# Reading the interface of a Rieske subunit minibinder

The target is the Rieske iron-sulfur subunit of the cytochrome bc1 complex: METVPTGSPTARRRTVLRGAALASVAGTGLAACSTDGDGGKTPATPTAPVDLGAETEVPKGGAKLYRDANVVVSRSEDGALKAFSTICTHAGCALNKLSGTTLTCPCHGSEFDARTGKVLQAPATEPLHTLSVEAKDGRIVAGPKA

The starting design is a helical minibinder of 79 residues: DYFRYILRDVRRVLREIEDDEKYEVLYLAYRYYRRFYDRNPDGLRRGIGRNLSRREYRDFRRDLEDFRRKIRRYRRRNR

This is the structural model for those sequences.
């Protein structure tokens, strides 16, 4: 019995429109962090493991800034992953720009190397906090070091 | 001049730091504060003025004082 061939790729757009209602109301991160909040959204380093997404998003020699988690992940040419908190060590602002492997703080212009966490430009004087990171089942998971 | 004194004290402490990598990073921070001071001498000398808003003055003062405390603590721990 042949059913209507529905391999039509164009149908996907309409599905998106219906998914708007959502579930994310289950208050995922909202219930945990923002409602407890200290009255505002202070950027913070993750204190528990966080799933950042597909590991293919961080190619060899590249880096990706995960702004919602305050994490940067980089991958060496050999494929090894590294992760750092993107809370600036000068005054606690979130680093909000990544250009190549250079992270920039909007508050006072400190810059950091996403590959090593080292300071590239003042006024910060301490490297970024190092986080654990691993690829697990094709996903990047970062969190505090043990 | 209060800030000139602090910058001189910072520079003197920096000369006592023997770790080359740490010295390099701290010296870049010293240069940042020194350049800010050099570009804003009237505002910093007077507390506020043509070169600085009240907020800019307050932020620079706190940052430089914190930086001075940081390098002095670092030297004590690494004597």

The site lies in target loops, around His90, Ala91, His108 and the stretch from Val119 to Glu126. On the binder's helix 2, Lys22 forms a salt bridge with Glu126, Val25 rests against Val119 and Thr125, Leu26 against Thr125 and Tyr32 against Pro123, while Tyr33 hydrogen-bonds to His90. On helix 3, Phe67 lies against Thr125 and Lys70 hydrogen-bonds to it.

Every structure and every change in binding described here is computed, and none is measured. Each trial makes replacements in the binder and is compared with the current lead, initially the starting design.

## Trial 1

Is there reason to worry about Lys22 to Gln, Tyr32 to Ala and Asp63 to His?

Yes, binding is predicted to worsen greatly. Gln lacks the charge that pairs with the target's Glu126, Ala has no ring to cover Pro123, and Asp63, on helix 3, originally grazes His90. The variant has no reliable pose, so its contacts are unknown.

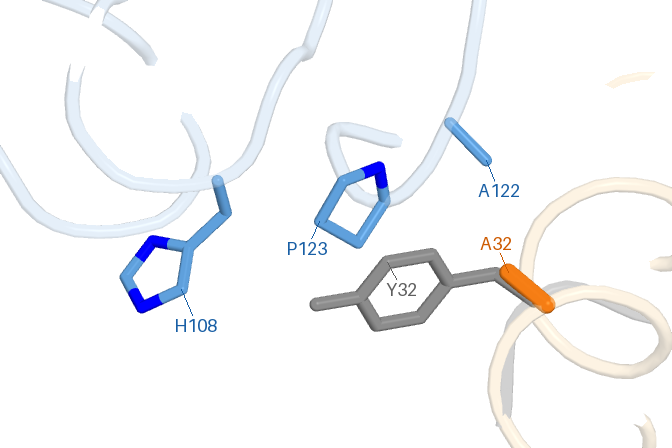
Tyr32 to Ala, overlaid on the earlier pose near His108, Ala122 and Pro123, with the old side chain gray, the new one orange and target residues blue. These views use one predicted model apiece and draw its polar contacts as dashes; the text goes by what most predictions agree on, which may be fewer bonds.

## Trial 2

What would you expect from Leu26 to Thr, Tyr32 to Gln and Tyr33 to Lys?

Expect much weaker binding, with no dependable pose. Helix 2 trades three large side chains that meet the target's Thr125, Pro123 and His90 for more polar ones, probably giving up packing surface.

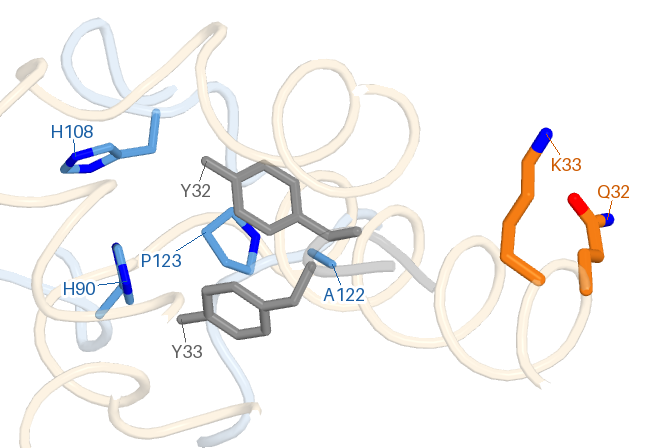
Tyr32 to Gln and Tyr33 to Lys, overlaid on the earlier pose near His90, His108, Ala122 and Pro123.

## Trial 3

Val25 to Leu with Tyr33 to Gln: keep or toss?

Toss; predicted binding falls sharply and the placement becomes uncertain. Leu may fit the target's Val119 and Thr125 less well than compact Val, and the shorter Gln may not reach His90.

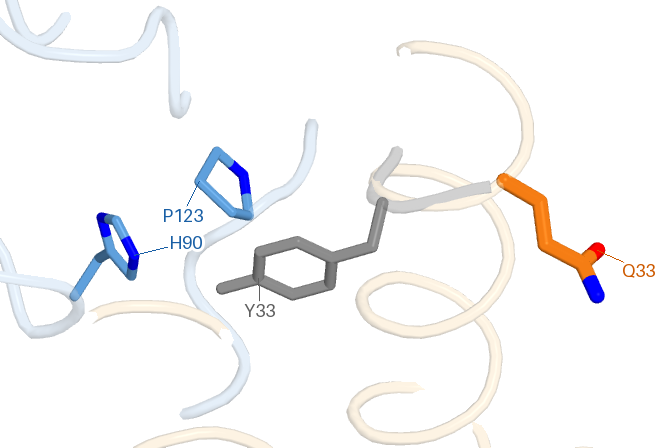
Tyr33 to Gln, overlaid on the earlier pose near His90 and Pro123.

## Trial 4

What do Lys22 to Glu and Leu28 to Arg do to binding?

They greatly enhance predicted binding, and this variant becomes the current lead. Glu22 has no lasting target contact, while Arg28, on helix 2, only brushes the target's Ala122, as Leu did. The pose shifts, and the binder's Lys70 takes over the salt bridge to Glu126. That rearrangement may be the benefit, but neither replacement can be credited alone.

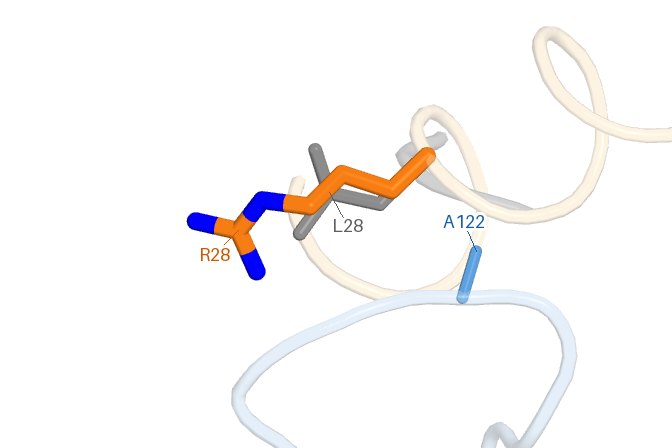
Leu28 to Arg beside Ala122.

## Trial 5

Is Asp63 to Thr with Lys70 to Asn affinity-enhancing, affinity-reducing or neutral?

Strongly affinity-reducing, by prediction. Asp63 only skims the target's His90 and His108, whereas Thr63 hydrogen-bonds to His90 and nestles against it. Neutral Asn70, however, reduces the Glu126 salt bridge to a hydrogen bond, a loss that may outweigh the gain.

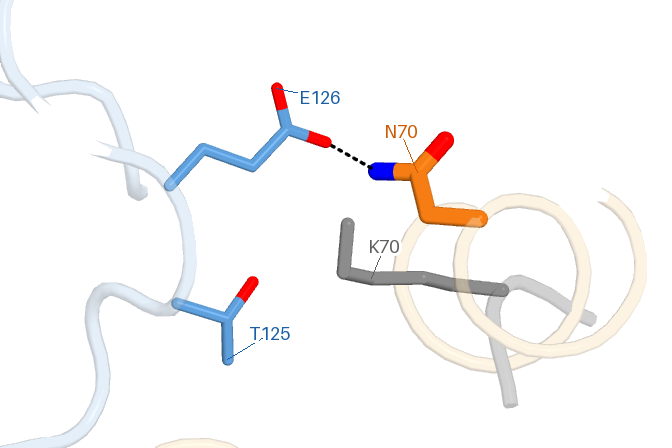
Lys70 to Asn beside Thr125 and Glu126.

## Trial 6

Might Lys70 to Leu and Ile71 to Val wreck binding?

Yes, modelled binding is far worse. Leu70 leans on the target's Thr125 but cannot pair with Glu126, and neither residue at 71, on helix 3, holds a target contact. The binder's Glu21 gains a salt bridge to the target's Lys118, while Val25 loses its packing with Val119. The new bridge apparently does not cover the losses.

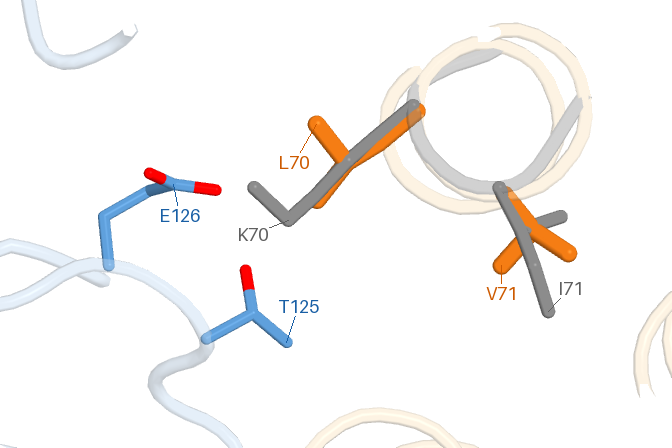
Lys70 to Leu and Ile71 to Val near Thr125 and Glu126, with the old binder overlaid on the new pose.

## Trial 7

How would you expect Arg28 to Ile and Asp63 to Leu to fare?

Expect far weaker binding, without a trustworthy pose. Both charged residues become hydrophobic, but they only graze the target, at Ala122 and at His90 and His108, so their contacts do not explain the drop.

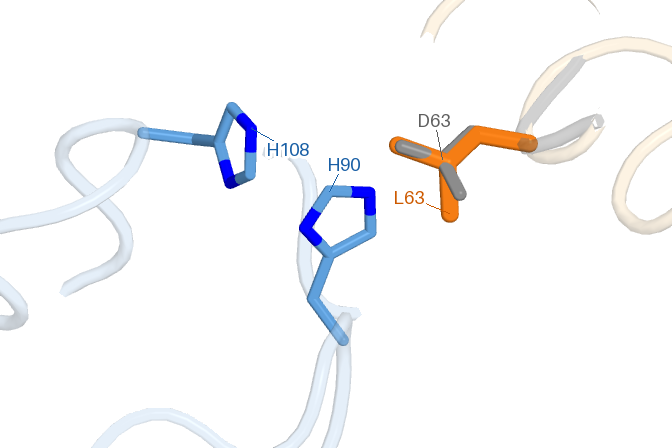
Asp63 to Leu, overlaid on the earlier pose near His90 and His108.

## Trial 8

Keep or toss Ala29 to Gly, Tyr33 to Phe and Asp63 to Glu?

Toss; computed binding worsens greatly and no clear pose emerges. Ala29 lightly touches the target's Ala122, Pro123 and Thr125, and Gly may loosen helix 2 there. Phe lacks the hydroxyl for bonding to His90, and Glu lengthens the acid beside that histidine.

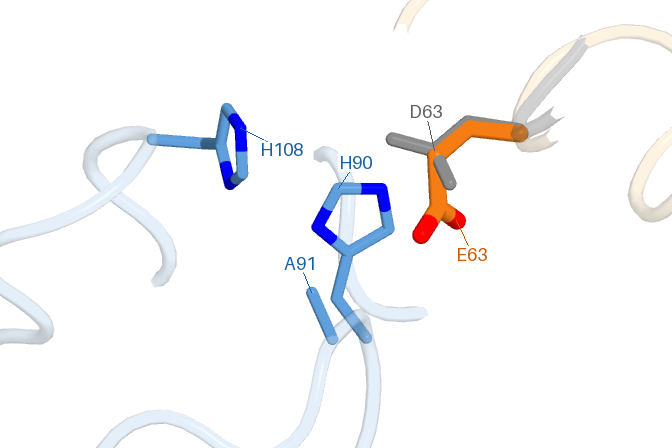
Asp63 to Glu, overlaid on the earlier pose near His90, Ala91 and His108.

## Trial 9

How do Tyr32 to Gln and Asp63 to Asn affect binding?

They severely impair predicted binding and leave the pose unresolved. Gln removes the ring lying on the target's Pro123, and Asn removes the charge near His90 and His108. Aromatic rings stack well on proline, so the first loss is a plausible cause.

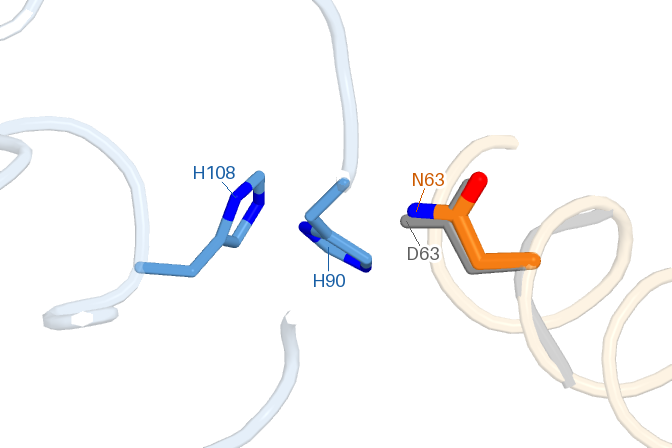
Asp63 to Asn, overlaid on the earlier pose near His90 and His108.

## Trial 10

How would you classify Arg28 to Gln with Lys70 to Asp?

As strongly affinity-reducing in the model. Gln28 brushes the target's Ala122 just as Arg does, but Asp70 loses the salt bridge and makes no stable contact. A negative charge is probably unwelcome near Glu126.

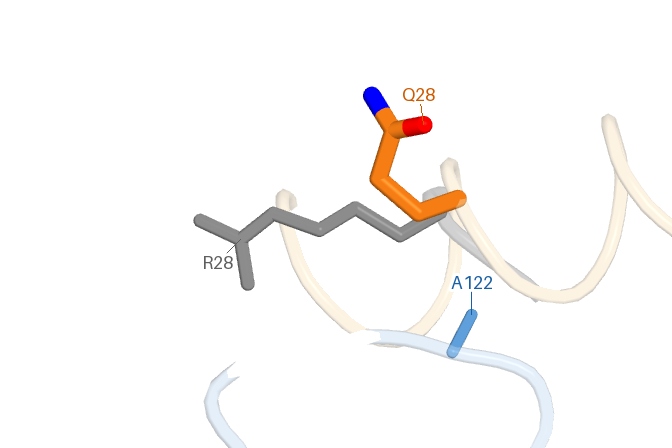
Arg28 to Gln beside Ala122.

## Trial 11

Should Leu26 to Glu, Tyr32 to Ile and Lys70 to Met cause concern?

Yes, predicted binding drops steeply, with no settled pose. Glu puts a charge where Leu meets the target's Thr125, Ile offers Pro123 no flat ring, and Met cannot form a salt bridge with Glu126.

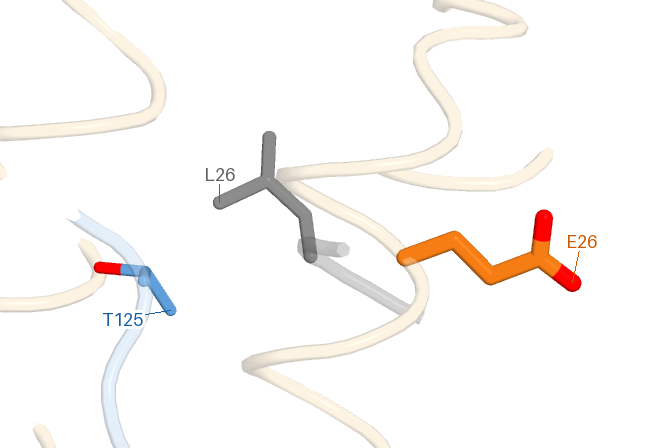
Leu26 to Glu, overlaid on the earlier pose near Thr125.

## Trial 12

What is likely to follow from Leu26 to Met, Arg28 to Glu and Tyr32 to Leu?

Expect much weaker binding and an uncertain placement. The side chains that face the target's Thr125 and Pro123 remain able to pack but change shape, while the charge beside Ala122 reverses. Either shape or charge could be responsible.

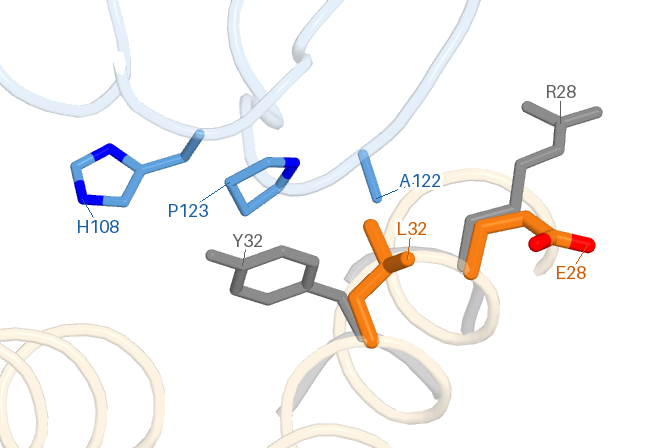
Tyr32 to Leu and Arg28 to Glu, overlaid on the earlier pose near His108, Ala122 and Pro123.

## Trial 13

Ala29 to Glu with Asp63 to Gln: keep or toss?

Toss; modelled binding is far poorer, and no pose is convincing. Glu may crowd the target's Ala122, Pro123 and Thr125, which small Ala just reaches. Gln also puts a longer, neutral group by His90 and His108.

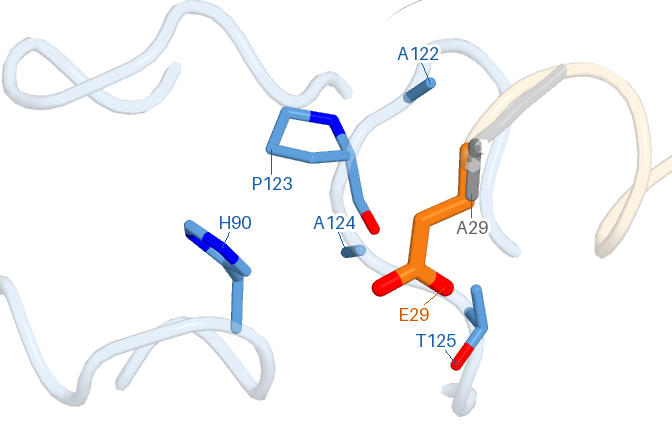
Ala29 to Glu, overlaid on the earlier pose near His90 and Ala122 through Thr125.

## Trial 14

What do Ala29 to Val, Asp63 to Thr and Lys70 to Ala do to binding?

They greatly impair it, by prediction, leaving no reliable pose. Ala70 cannot bridge to the target's Glu126. Branched Val and Thr, near Pro123 and His90 respectively, are also less comfortable in helices, which may add to the cost.

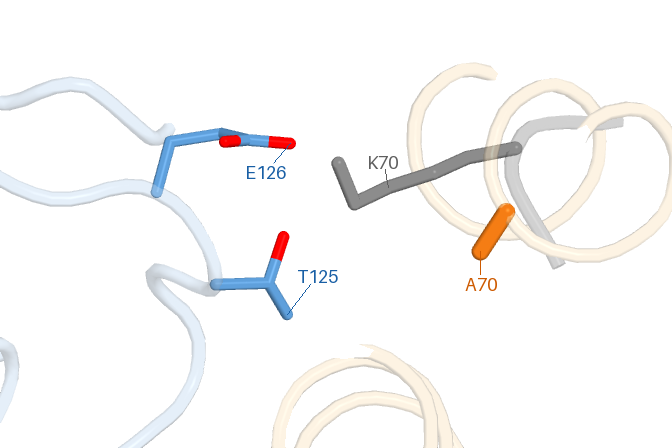
Lys70 to Ala, overlaid on the earlier pose near Thr125 and Glu126.

## Trial 15

Are Glu22 to Arg, Pro41 to Arg and Asp59 to Phe together affinity-enhancing, affinity-reducing or neutral?

Affinity-enhancing, by prediction, and all three pass into the current lead. Positions 22 and 41, on helix 2, have no lasting target contact before or after. Asp59, on helix 3, has none either, but Phe59 settles against the target's His90, Ala91 and His108.

The binder's Asp63 now presses on His90 and hydrogen-bonds to it, Tyr33 gives up its own bond there, and Lys70 again hydrogen-bonds to Thr125. An aromatic ring suits histidine neighbors, making Phe59 the likeliest contributor, though it is not tested alone.

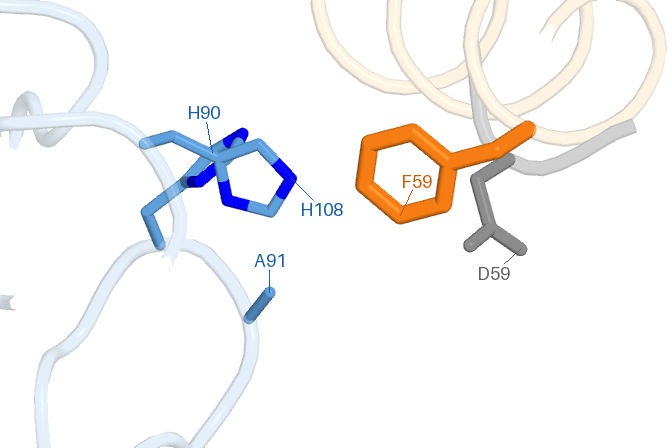
Asp59 to Phe beside His90, Ala91 and His108.

## Trial 16

Are Tyr33 to Asn and Phe59 to His anything to worry about?

Yes, binding is predicted to worsen greatly. Asn33 loses the tyrosine's light contact with the target's His90 and Pro123, and His59 merely skims the three residues that Phe covers. A smaller, more polar ring seems a poor substitute.

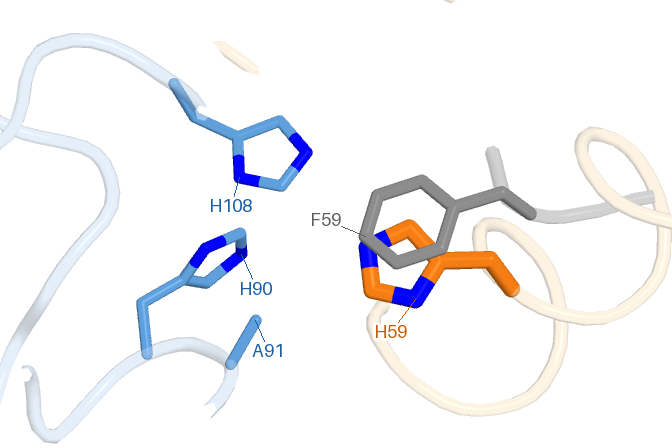
Phe59 to His beside His90, Ala91 and His108.

## Trial 17

What would you expect of Arg22 to Lys, Tyr32 to Lys and Tyr33 to Trp?

Expect far weaker binding, with the pose in doubt. Arg22 has no stable contact to lose, but Lys32 removes the ring on the target's Pro123, and Trp33 may be too bulky beside His90.

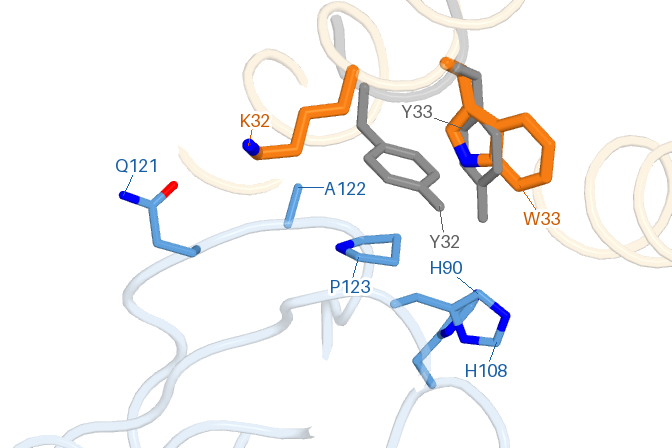
Tyr32 to Lys and Tyr33 to Trp, overlaid on the earlier pose near His90, His108 and Gln121 through Pro123.

## Trial 18

Keep or toss Arg22 to Gln, Tyr32 to Arg and Lys70 to Leu?

Toss; predicted binding falls sharply, and no dependable pose remains. Position 22 again has no contact at stake, but Arg32 is probably a poor stand-in for the ring on the target's Pro123, and Leu70 cannot donate lysine's hydrogen bond to Thr125.

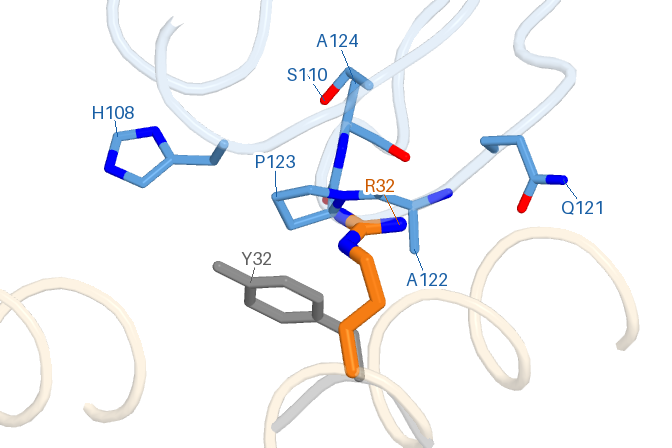
Tyr32 to Arg, overlaid on the earlier pose near His108, Ser110 and Gln121 through Ala124.

## What this target wants

The best design comes from trial 15, with Arg22, Arg28, Arg41 and Phe59 differing from the start. It has a confidently modelled interface and far better predicted binding than the starting design.

Its sequence is: DYFRYILRDVRRVLREIEDDERYEVLYRAYRYYRRFYDRNRDGLRRGIGRNLSRREYRFFRRDLEDFRRKIRRYRRRNR

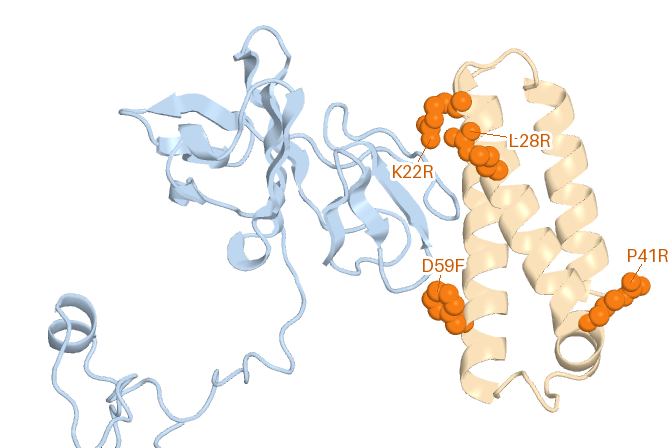
The final complex, with the target pale blue, the binder pale orange and side chains that differ from the start as orange spheres.

The predictions favor nonpolar packing across the target's loops: the binder's Val25 on Val119 and Thr125, Leu26 and Phe67 on Thr125, the Tyr32 ring on Pro123, and the Phe59 ring on His90, Ala91 and His108. They also favor two polar anchors, Asp63 at His90 and a long, positive Lys70 within reach of Thr125 and Glu126. Position 22 need not form a salt bridge.

They disfavor removing the ring at 32, neutralizing or reversing the charge at 70, putting a more polar ring at 59, and departing from small Ala29, Tyr33 or Asp63. Every trial combines replacements and Phe67 is never varied, so these preferences for individual positions remain inferences.